# Side-chain replacements in a minibinder for adenosylcobinamide amidohydrolase

The target was adenosylcobinamide amidohydrolase from Sulfolobaceae.

Target sequence: MIKKVLRYSLDKQYITLSSTLYPEGISYVDNIVLVIVDKNYCNTNPWTDIMQYVNENSVAFMTASEKFIFEKYDGKIKIFLSAGIGESGEDAGCTINIGVFLDFSLNINGLVDLVRTVTEAKCGALRDLSLPYTGTASDAVAVGSLAGNEYFSGPSTELGKRIAKIVREKIKELLT

Starting binder sequence: NSNELYSKELVAFITAGMNRLVAAPPEEVDAAAEEIYEQAEAFSERDQRRVRRFMARILRRKAAGLLFDYRV

Predicted starting complex, target first:
Amino acid sequence: MIKKVLRYSLDKQYITLSSTLYPEGISYVDNIVLVIVDKNYCNTNPWTDIMQYVNENSVAFMTASEKFIFEKYDGKIKIFLSAGIGESGEDAGCTINIGVFLDFSLNINGLVDLVRTVTEAKCGALRDLSLPYTGTASDAVAVGSLAGNEYFSGPSTELGKRIAKIVREKIKELLT
Amino acid sequence: NSNELYSKELVAFITAGMNRLVAAPPEEVDAAAEEIYEQAEAFSERDQRRVRRFMARILRRKAAGLLFDYRV
Repeated sequence: MIKKVLRYSLDKQYITLSSTLYPEGISYVDNIVLVIVDKNYCNTNPWTDIMQYVNENSVAFMTASEKFIFEKYDGKIKIFLSAGIGESGEDAGCTINIGVFLDFSLNINGLVDLVRTVTEAKCGALRDLSLPYTGTASDAVAVGSLAGNEYFSGPSTELGKRIAKIVREKIKELLT
Repeated sequence: NSNELYSKELVAFITAGMNRLVAAPPEEVDAAAEEIYEQAEAFSERDQRRVRRFMARILRRKAAGLLFDYRV
């Protein structure tokens, strides 16, 4: 069942690409919703458990973890993360949710490149901790930026290097 | 572009509609959707769009064979 719901304002709208339960498709997003559920959560229709907490400009993450952050970096970078050990005492994977919202002007290709950057940083963090997995089936990512024309945000760019470092370090902090 | 949340009444209506479409036999699902849209006329224009969005999502997932248990 639902244990807790949190909301974070982004203070402006970002064109956002995500693999989250909400929204569907590319959307303008100005708030993050975190729905915290029991570890044994199972629902064929999970939208019934998030819909009362969202509006047309929300992105919604779901997790069984109570370890999460929402932090701003360099005045232009907003990062949401949730990660953590499940309720079992076993080495079961933990859902890792990542939201990155940038005051930079990426196009859709740039947002896709940012998904790559963020995902590689996540996998790097797990490798640094010698964990035997790269994520779970419910891991989600959301990336957003201002409208624009920049194609590249990969790990070799200055922007991508900065994002990757933050994401990698903060995931390790949440998991340790 | 609205900041208004879904009302409890709208959530209950959409939830019941989605469950109905999930359960409906393939030959009945389109008729069920039309009944839901007709009943939704009681809501605001924005809330009717919300209803259509969720019903369309369920219809597409059902037609694609993508209904399965979501776990965290």

All structures and binding effects described here, however plausible, were computed rather than measured.

## 1. V22I + V72F

V22I + V72F was predicted to boost binding. In the binder's first helix, V22 had made no lasting contact, whereas the longer isoleucine reached target N45. At the binder's C-terminus, V72 had rested against target V37, Y41, M62 and A64. Phenylalanine kept Y41 and M62 and extended to L21, P46, T63 and S138, while its backbone hydrogen-bonded to A64, G93 and T95.

Both replacements added nonpolar surface, and either could have supplied the gain. This design became the template, the running best on which subsequent steps were built.

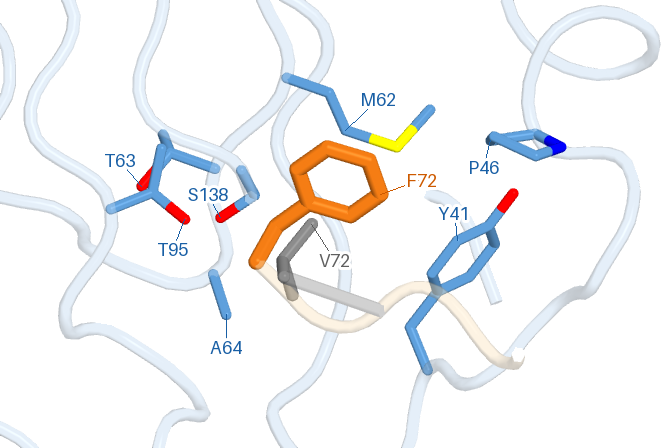
V72F among target Y41, P46, M62, T63 and A64, with the old side chain gray, the new one orange and target residues blue. Dashes in these pictures mark polar contacts in a single prediction; a bond that most other predictions lack is treated as absent in the text.

## 2. Y6P + F54Y + R57I

Y6P + F54Y + R57I was expected to give a stronger binder. In the binder's N-terminal loop, proline kept the tyrosine's contact with target M51 but not with V54. In the third helix, Y54 lay against target Y22, W47 and M51, just as phenylalanine had. I57 gave up arginine's salt bridge to target E24 and its contacts with T20 and L21, yet still touched E24 and W47.

Isoleucine may have suited the tryptophan ring, and proline may have stiffened the loop, but their contributions could not be separated. All three replacements entered the template.

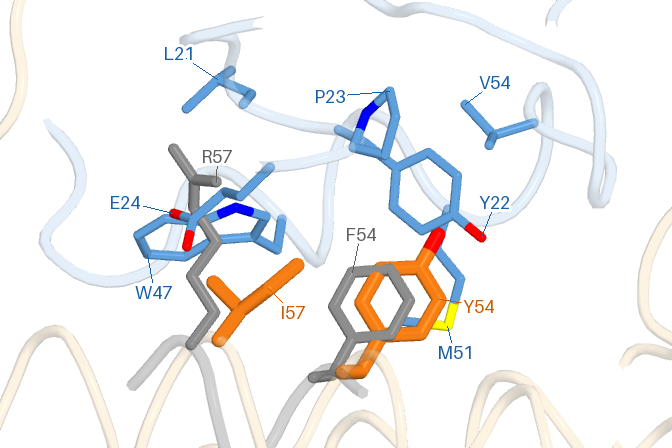
R57I and F54Y beside target Y22, E24, W47 and M51.

## 3. I22E + I57R + F72Y

I22E + I57R + F72Y was predicted to diminish binding sharply. The variant could not be placed reliably on the target, so its contacts were unknown. Arginine had already been accommodated at binder position 57, which cast more suspicion on the other changes. Glutamate put a charge where I22 had met target N45, and tyrosine added a hydroxyl that might not fit near target P46 and M62. The template was kept.

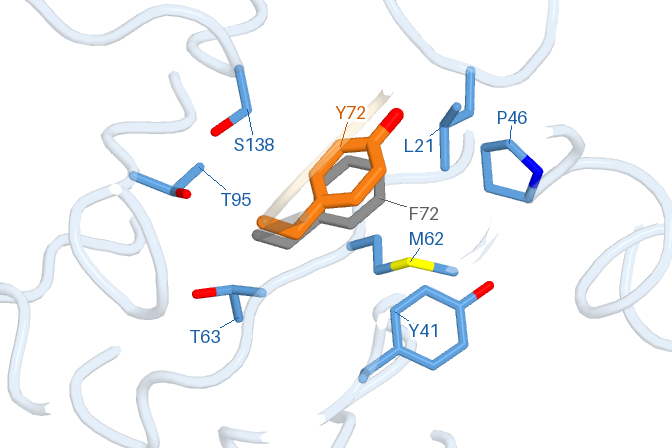
F72Y with target L21, Y41, P46, M62 and T63.

## 4. R46L + F72V

R46L + F72V left predicted binding essentially unchanged. Leucine in the binder's third helix touched target E56, as arginine had, and binder R50 and R53 formed salt bridges to that glutamate. V72 returned to target V37, Y41, M62 and A64, without the backbone hydrogen bonds seen with phenylalanine.

A smaller hydrophobic terminus was thus tolerable in this combination, although the new salt bridges may have offset a loss. Neither replacement was adopted.

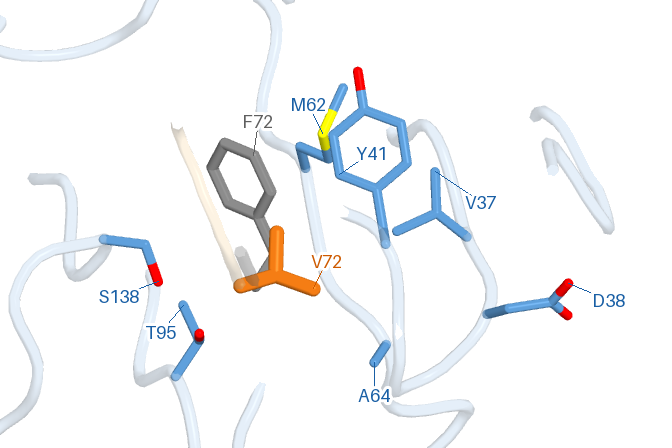
F72V near target V37, Y41, M62 and A64.

## 5. I22H + F72N

With I22H + F72N, the design was expected to be a much weaker binder. Histidine lost the contact with target N45 and only grazed T44. N72 still touched target M62 and T63 and hydrogen-bonded to the backbones of M62 and G93, but no longer reached L21, Y41 or P46. Polar bonds may have been a poor substitute for covering this greasy pocket, though the histidine could also have been responsible. The template stood.

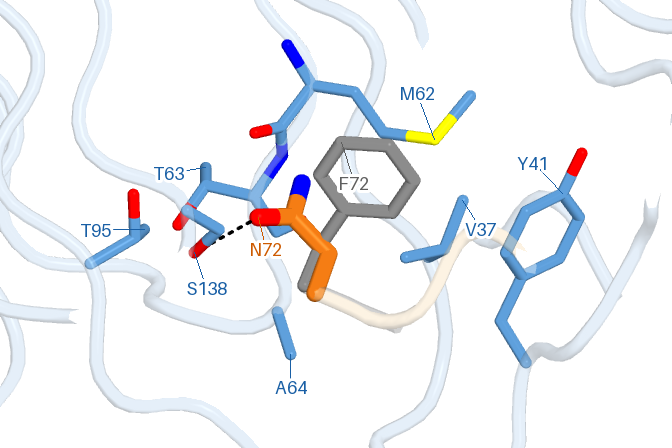
F72N beside target Y41, M62, T63 and A64.

## 6. R60H + L67F

Predicted binding fell steeply with R60H + L67F. R60, in the binder's third helix, had formed a salt bridge with target E24, and L67, in the C-terminal loop, had leaned on target W47. Neither new residue held a contact. Histidine is shorter than arginine and mostly uncharged, and the rigid phenyl ring perhaps could not settle where leucine had. Both replacements were discarded.

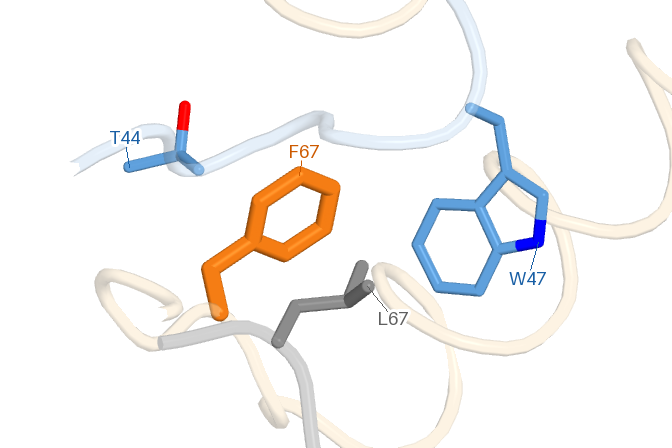
L67F near target T44 and W47.

## 7. L5I + Y54V + F68D

L5I + Y54V + F68D was expected to yield a far weaker binder. No dependable model of the complex emerged, leaving only the old contacts as clues. Binder L5 had lain along target Y53, V54 and N55, while binder F68 had merely brushed target N43 and T44.

Binder Y54 had spanned target Y22, W47 and M51. Valine is much smaller and less comfortable in a helix, making it a plausible but unproven cause. The template did not change.

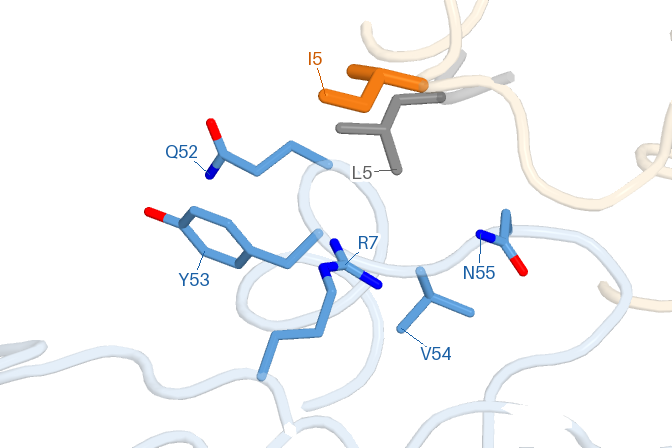
L5I near target Y53, V54 and N55, with the variant laid onto the earlier design's pose.

## 8. R49E + L67H

R49E + L67H was predicted to diminish binding greatly. The charge reversal in the binder's third helix removed a salt bridge to target E56 and may have introduced repulsion, although binder R46 now paired with E56. H67, like phenylalanine before it, did not keep leucine's contact with target W47. Either loss could have mattered, and neither replacement was retained.

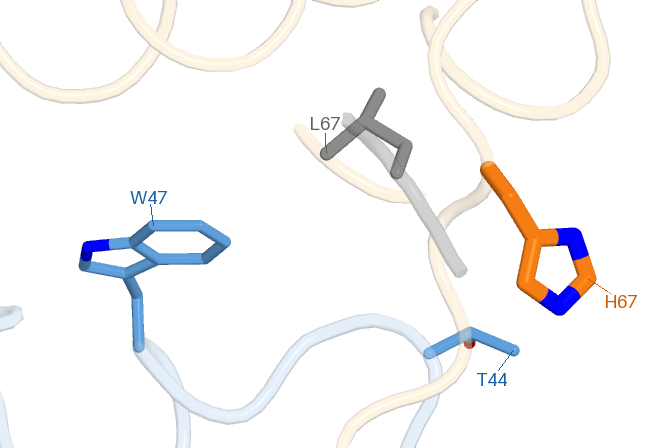
L67H near target T44 and W47.

## 9. S2D + D69T + F72V

S2D + D69T + F72V made for a weaker predicted binder. Near the binder's N-terminus, aspartate lost serine's hydrogen bond to target N57. In the C-terminal loop, T69 touched target N43 and T44 as well as C42, and V72 took its earlier place by target V37 and M62.

Since valine had been tolerated in step 4, the other replacements may have contributed, for instance by bringing a negative charge near target E56. The template remained as it was.

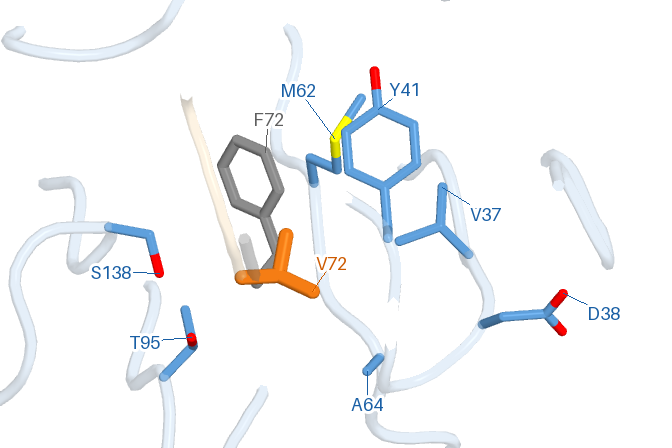
F72V with target V37, Y41, M62 and A64.

## 10. R49Y + F72S

A large drop in binding was predicted for R49Y + F72S. Y49 still touched target E56 but, being neutral, could not form arginine's salt bridge. S72 had no persistent partner on the target, and binder D69 also lost target C42. Serine was probably too small and polar to hold the tail in its pocket, though the lost charge may have added to the cost. The pair was set aside.

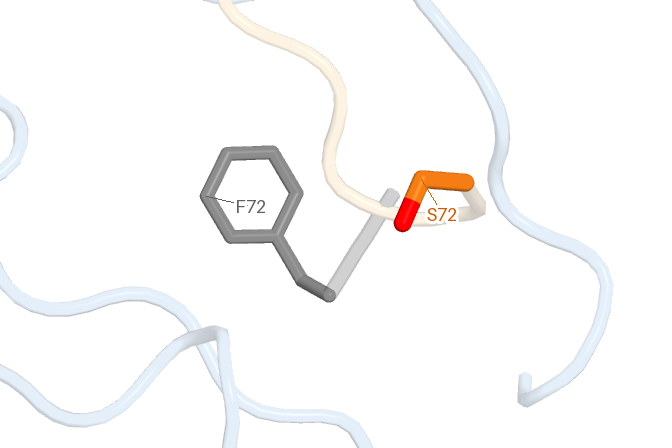
F72S with the old binder laid onto the new pose and no target residue close enough to be drawn.

## 11. L67G + F72V

The L67G + F72V variant was expected to be a much weaker binder. Glycine removed the side chain that had met target W47, and binder F68 contacted that tryptophan instead. V72 made the same contacts as in step 4, where predicted binding had held up. That comparison pointed toward glycine, which both removes hydrophobic surface and loosens a loop, without isolating it. The template was kept.

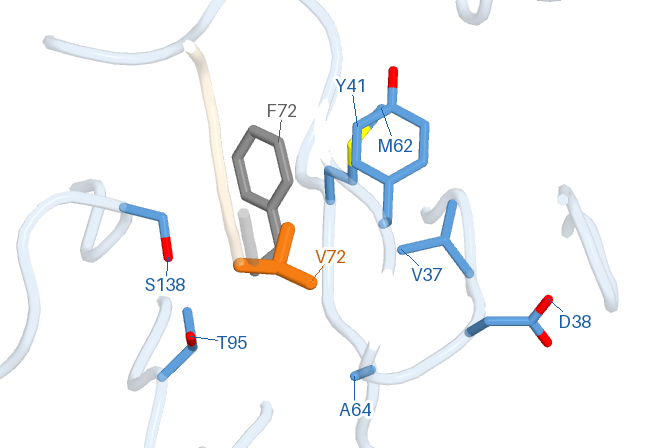
F72V among target V37, Y41, M62 and A64.

## 12. L67F + Y70F

L67F + Y70F was predicted to diminish binding. Once again, F67 did not maintain contact with target W47. Further along the binder's tail, F70 preserved tyrosine's backbone hydrogen bond to target N43 and its contacts with T44, P46 and W47, and added L21. With so little disturbed at position 70, the loss of leucine seemed the likelier cause. Neither replacement was carried forward.

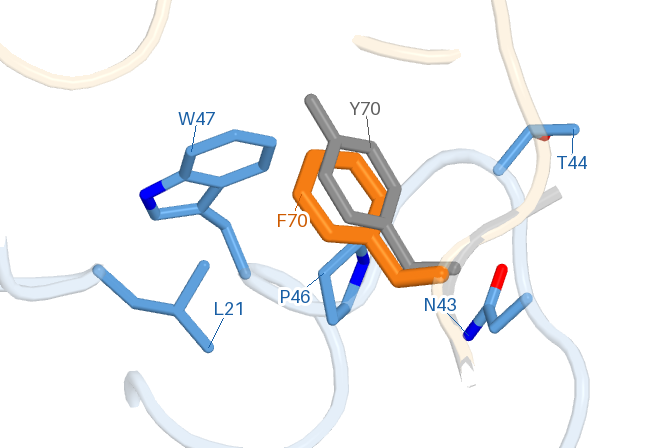
Y70F beside target L21, N43, T44, P46 and W47.

## 13. T15S + Y70F

T15S + Y70F was predicted to boost binding. In the binder's first helix, T15 had rested on target T48, whereas serine only skimmed N45, T48 and M51. F70 kept the backbone hydrogen bond to target N43 and nestled against N43, T44, P46 and W47. Elsewhere, binder R46 gained a salt bridge to target E56.

Dropping the hydroxyl may have suited the nonpolar rings of P46 and W47, but the contacts did not clearly explain the gain. The result also strengthened the suspicion of L67F in step 12. This design became the template.

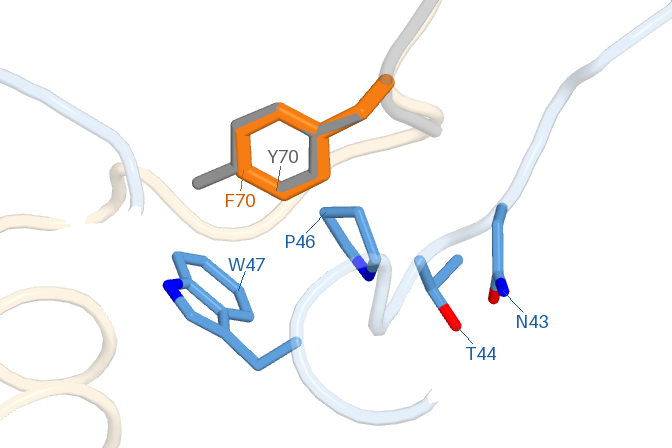
Y70F against target N43, T44, P46 and W47.

## 14. R50D + D69N

R50D + D69N was expected to produce a far weaker binder. R50, in the binder's third helix, had only brushed target N55, and aspartate made no lasting contact. N69 kept target C42 and added a hydrogen bond to the backbone of T44.

These local changes explained little of the decline. Aspartate may have destabilized the helix or been repelled by target E56, and binder L5, P6 and M18 each lost contact with part of the target. The template stood.

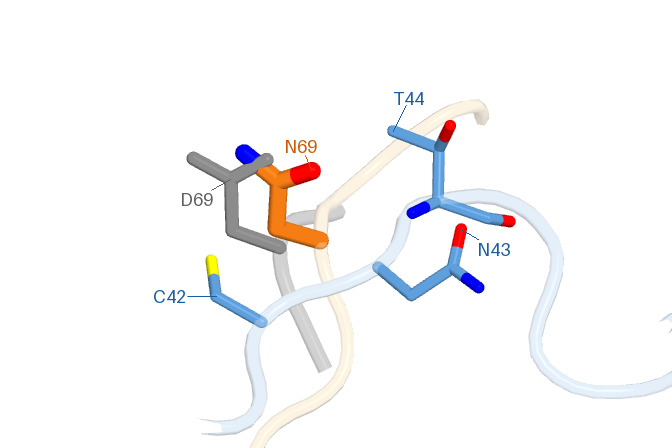
D69N next to target C42, N43 and T44.

## 15. F68Y + R71N + F72K

F68Y + R71N + F72K was predicted to diminish binding severely. Y68 settled against target T44, but N71 retained only a trace of arginine's contact with target C42, and K72 lost all of phenylalanine's contacts. Binder L67 and D69 also came away from target W47 and C42. Burying lysine's charge in a largely nonpolar pocket would be costly, which may explain why the tail loosened. None of the replacements was kept.

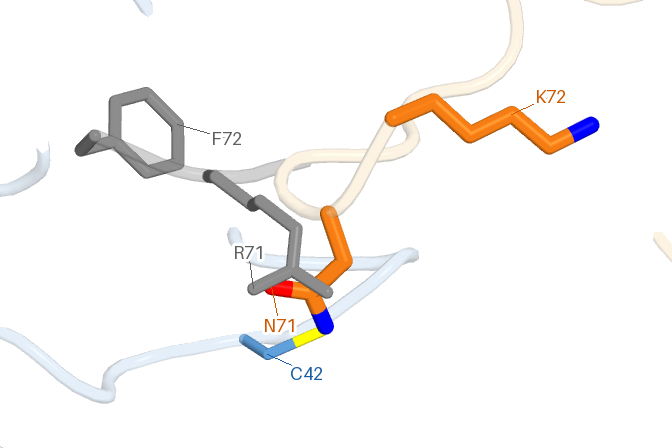
F72K and R71N near target C42, with the old binder laid onto the new pose.

## 16. E4Y + R60P

For E4Y + R60P, the prediction was a much weaker binder. In the binder's N-terminal loop, glutamate had grazed target N55, and tyrosine made only faint contact with V54, N55 and E56. P60 lost the salt bridge to target E24. Proline also lacks the backbone NH that a helix needs, so it may have distorted the third helix. The template was unchanged.

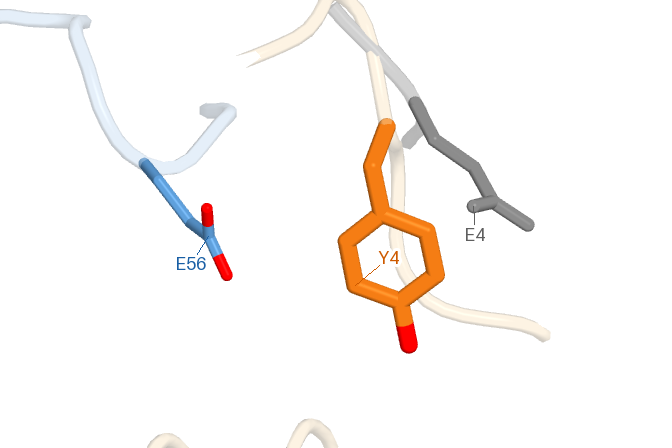
E4Y near target E56.

## The final design

The best design overall came from step 13 and carried Y6P + T15S + V22I + F54Y + R57I + Y70F + V72F. It had a confidently modelled interface and was expected to be a far stronger binder than the starting design.

Final binder sequence: NSNELPSKELVAFISAGMNRLIAAPPEEVDAAAEEIYEQAEAFSERDQRRVRRYMAIILRRKAAGLLFDFRF

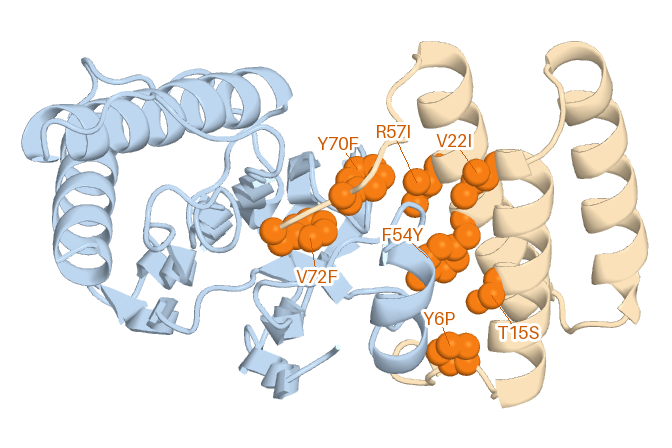
The whole final complex, with the target pale blue, the binder pale orange and side chains that differ from the start as orange spheres.

## What the target wants from a binder

The predictions favored hydrophobic cover for the target helix bearing W47 and M51. Binder M18, Y54, I57, I58 and L67 surrounded W47, while P6, V11, I14 and Y54 met M51. Nearby, binder L5 lay along target Y53 to N55, and I22 reached target N45. Every variant that replaced L67, whether with a ring or with glycine, fared worse.

In the binder's tail, the models favored F70 against target P46 and W47, with its backbone bonded to N43, and a hydrophobic residue at position 72 near target Y41 and M62. Phenylalanine made the more extensive contacts there, though valine was tolerated in one combination. Variants with tyrosine, asparagine, serine or lysine at that position all had much weaker predicted binding.

Around this core, the predictions favored positive charge facing the target's glutamates: binder R46 and R49 toward E56, and R60 and R61 toward E24. They argued against acidic residues at binder positions 49 and 50, histidine or proline at 60, polar residues at 22 and a small side chain at 54. Because replacements were always made in groups, each of these preferences remained an inference.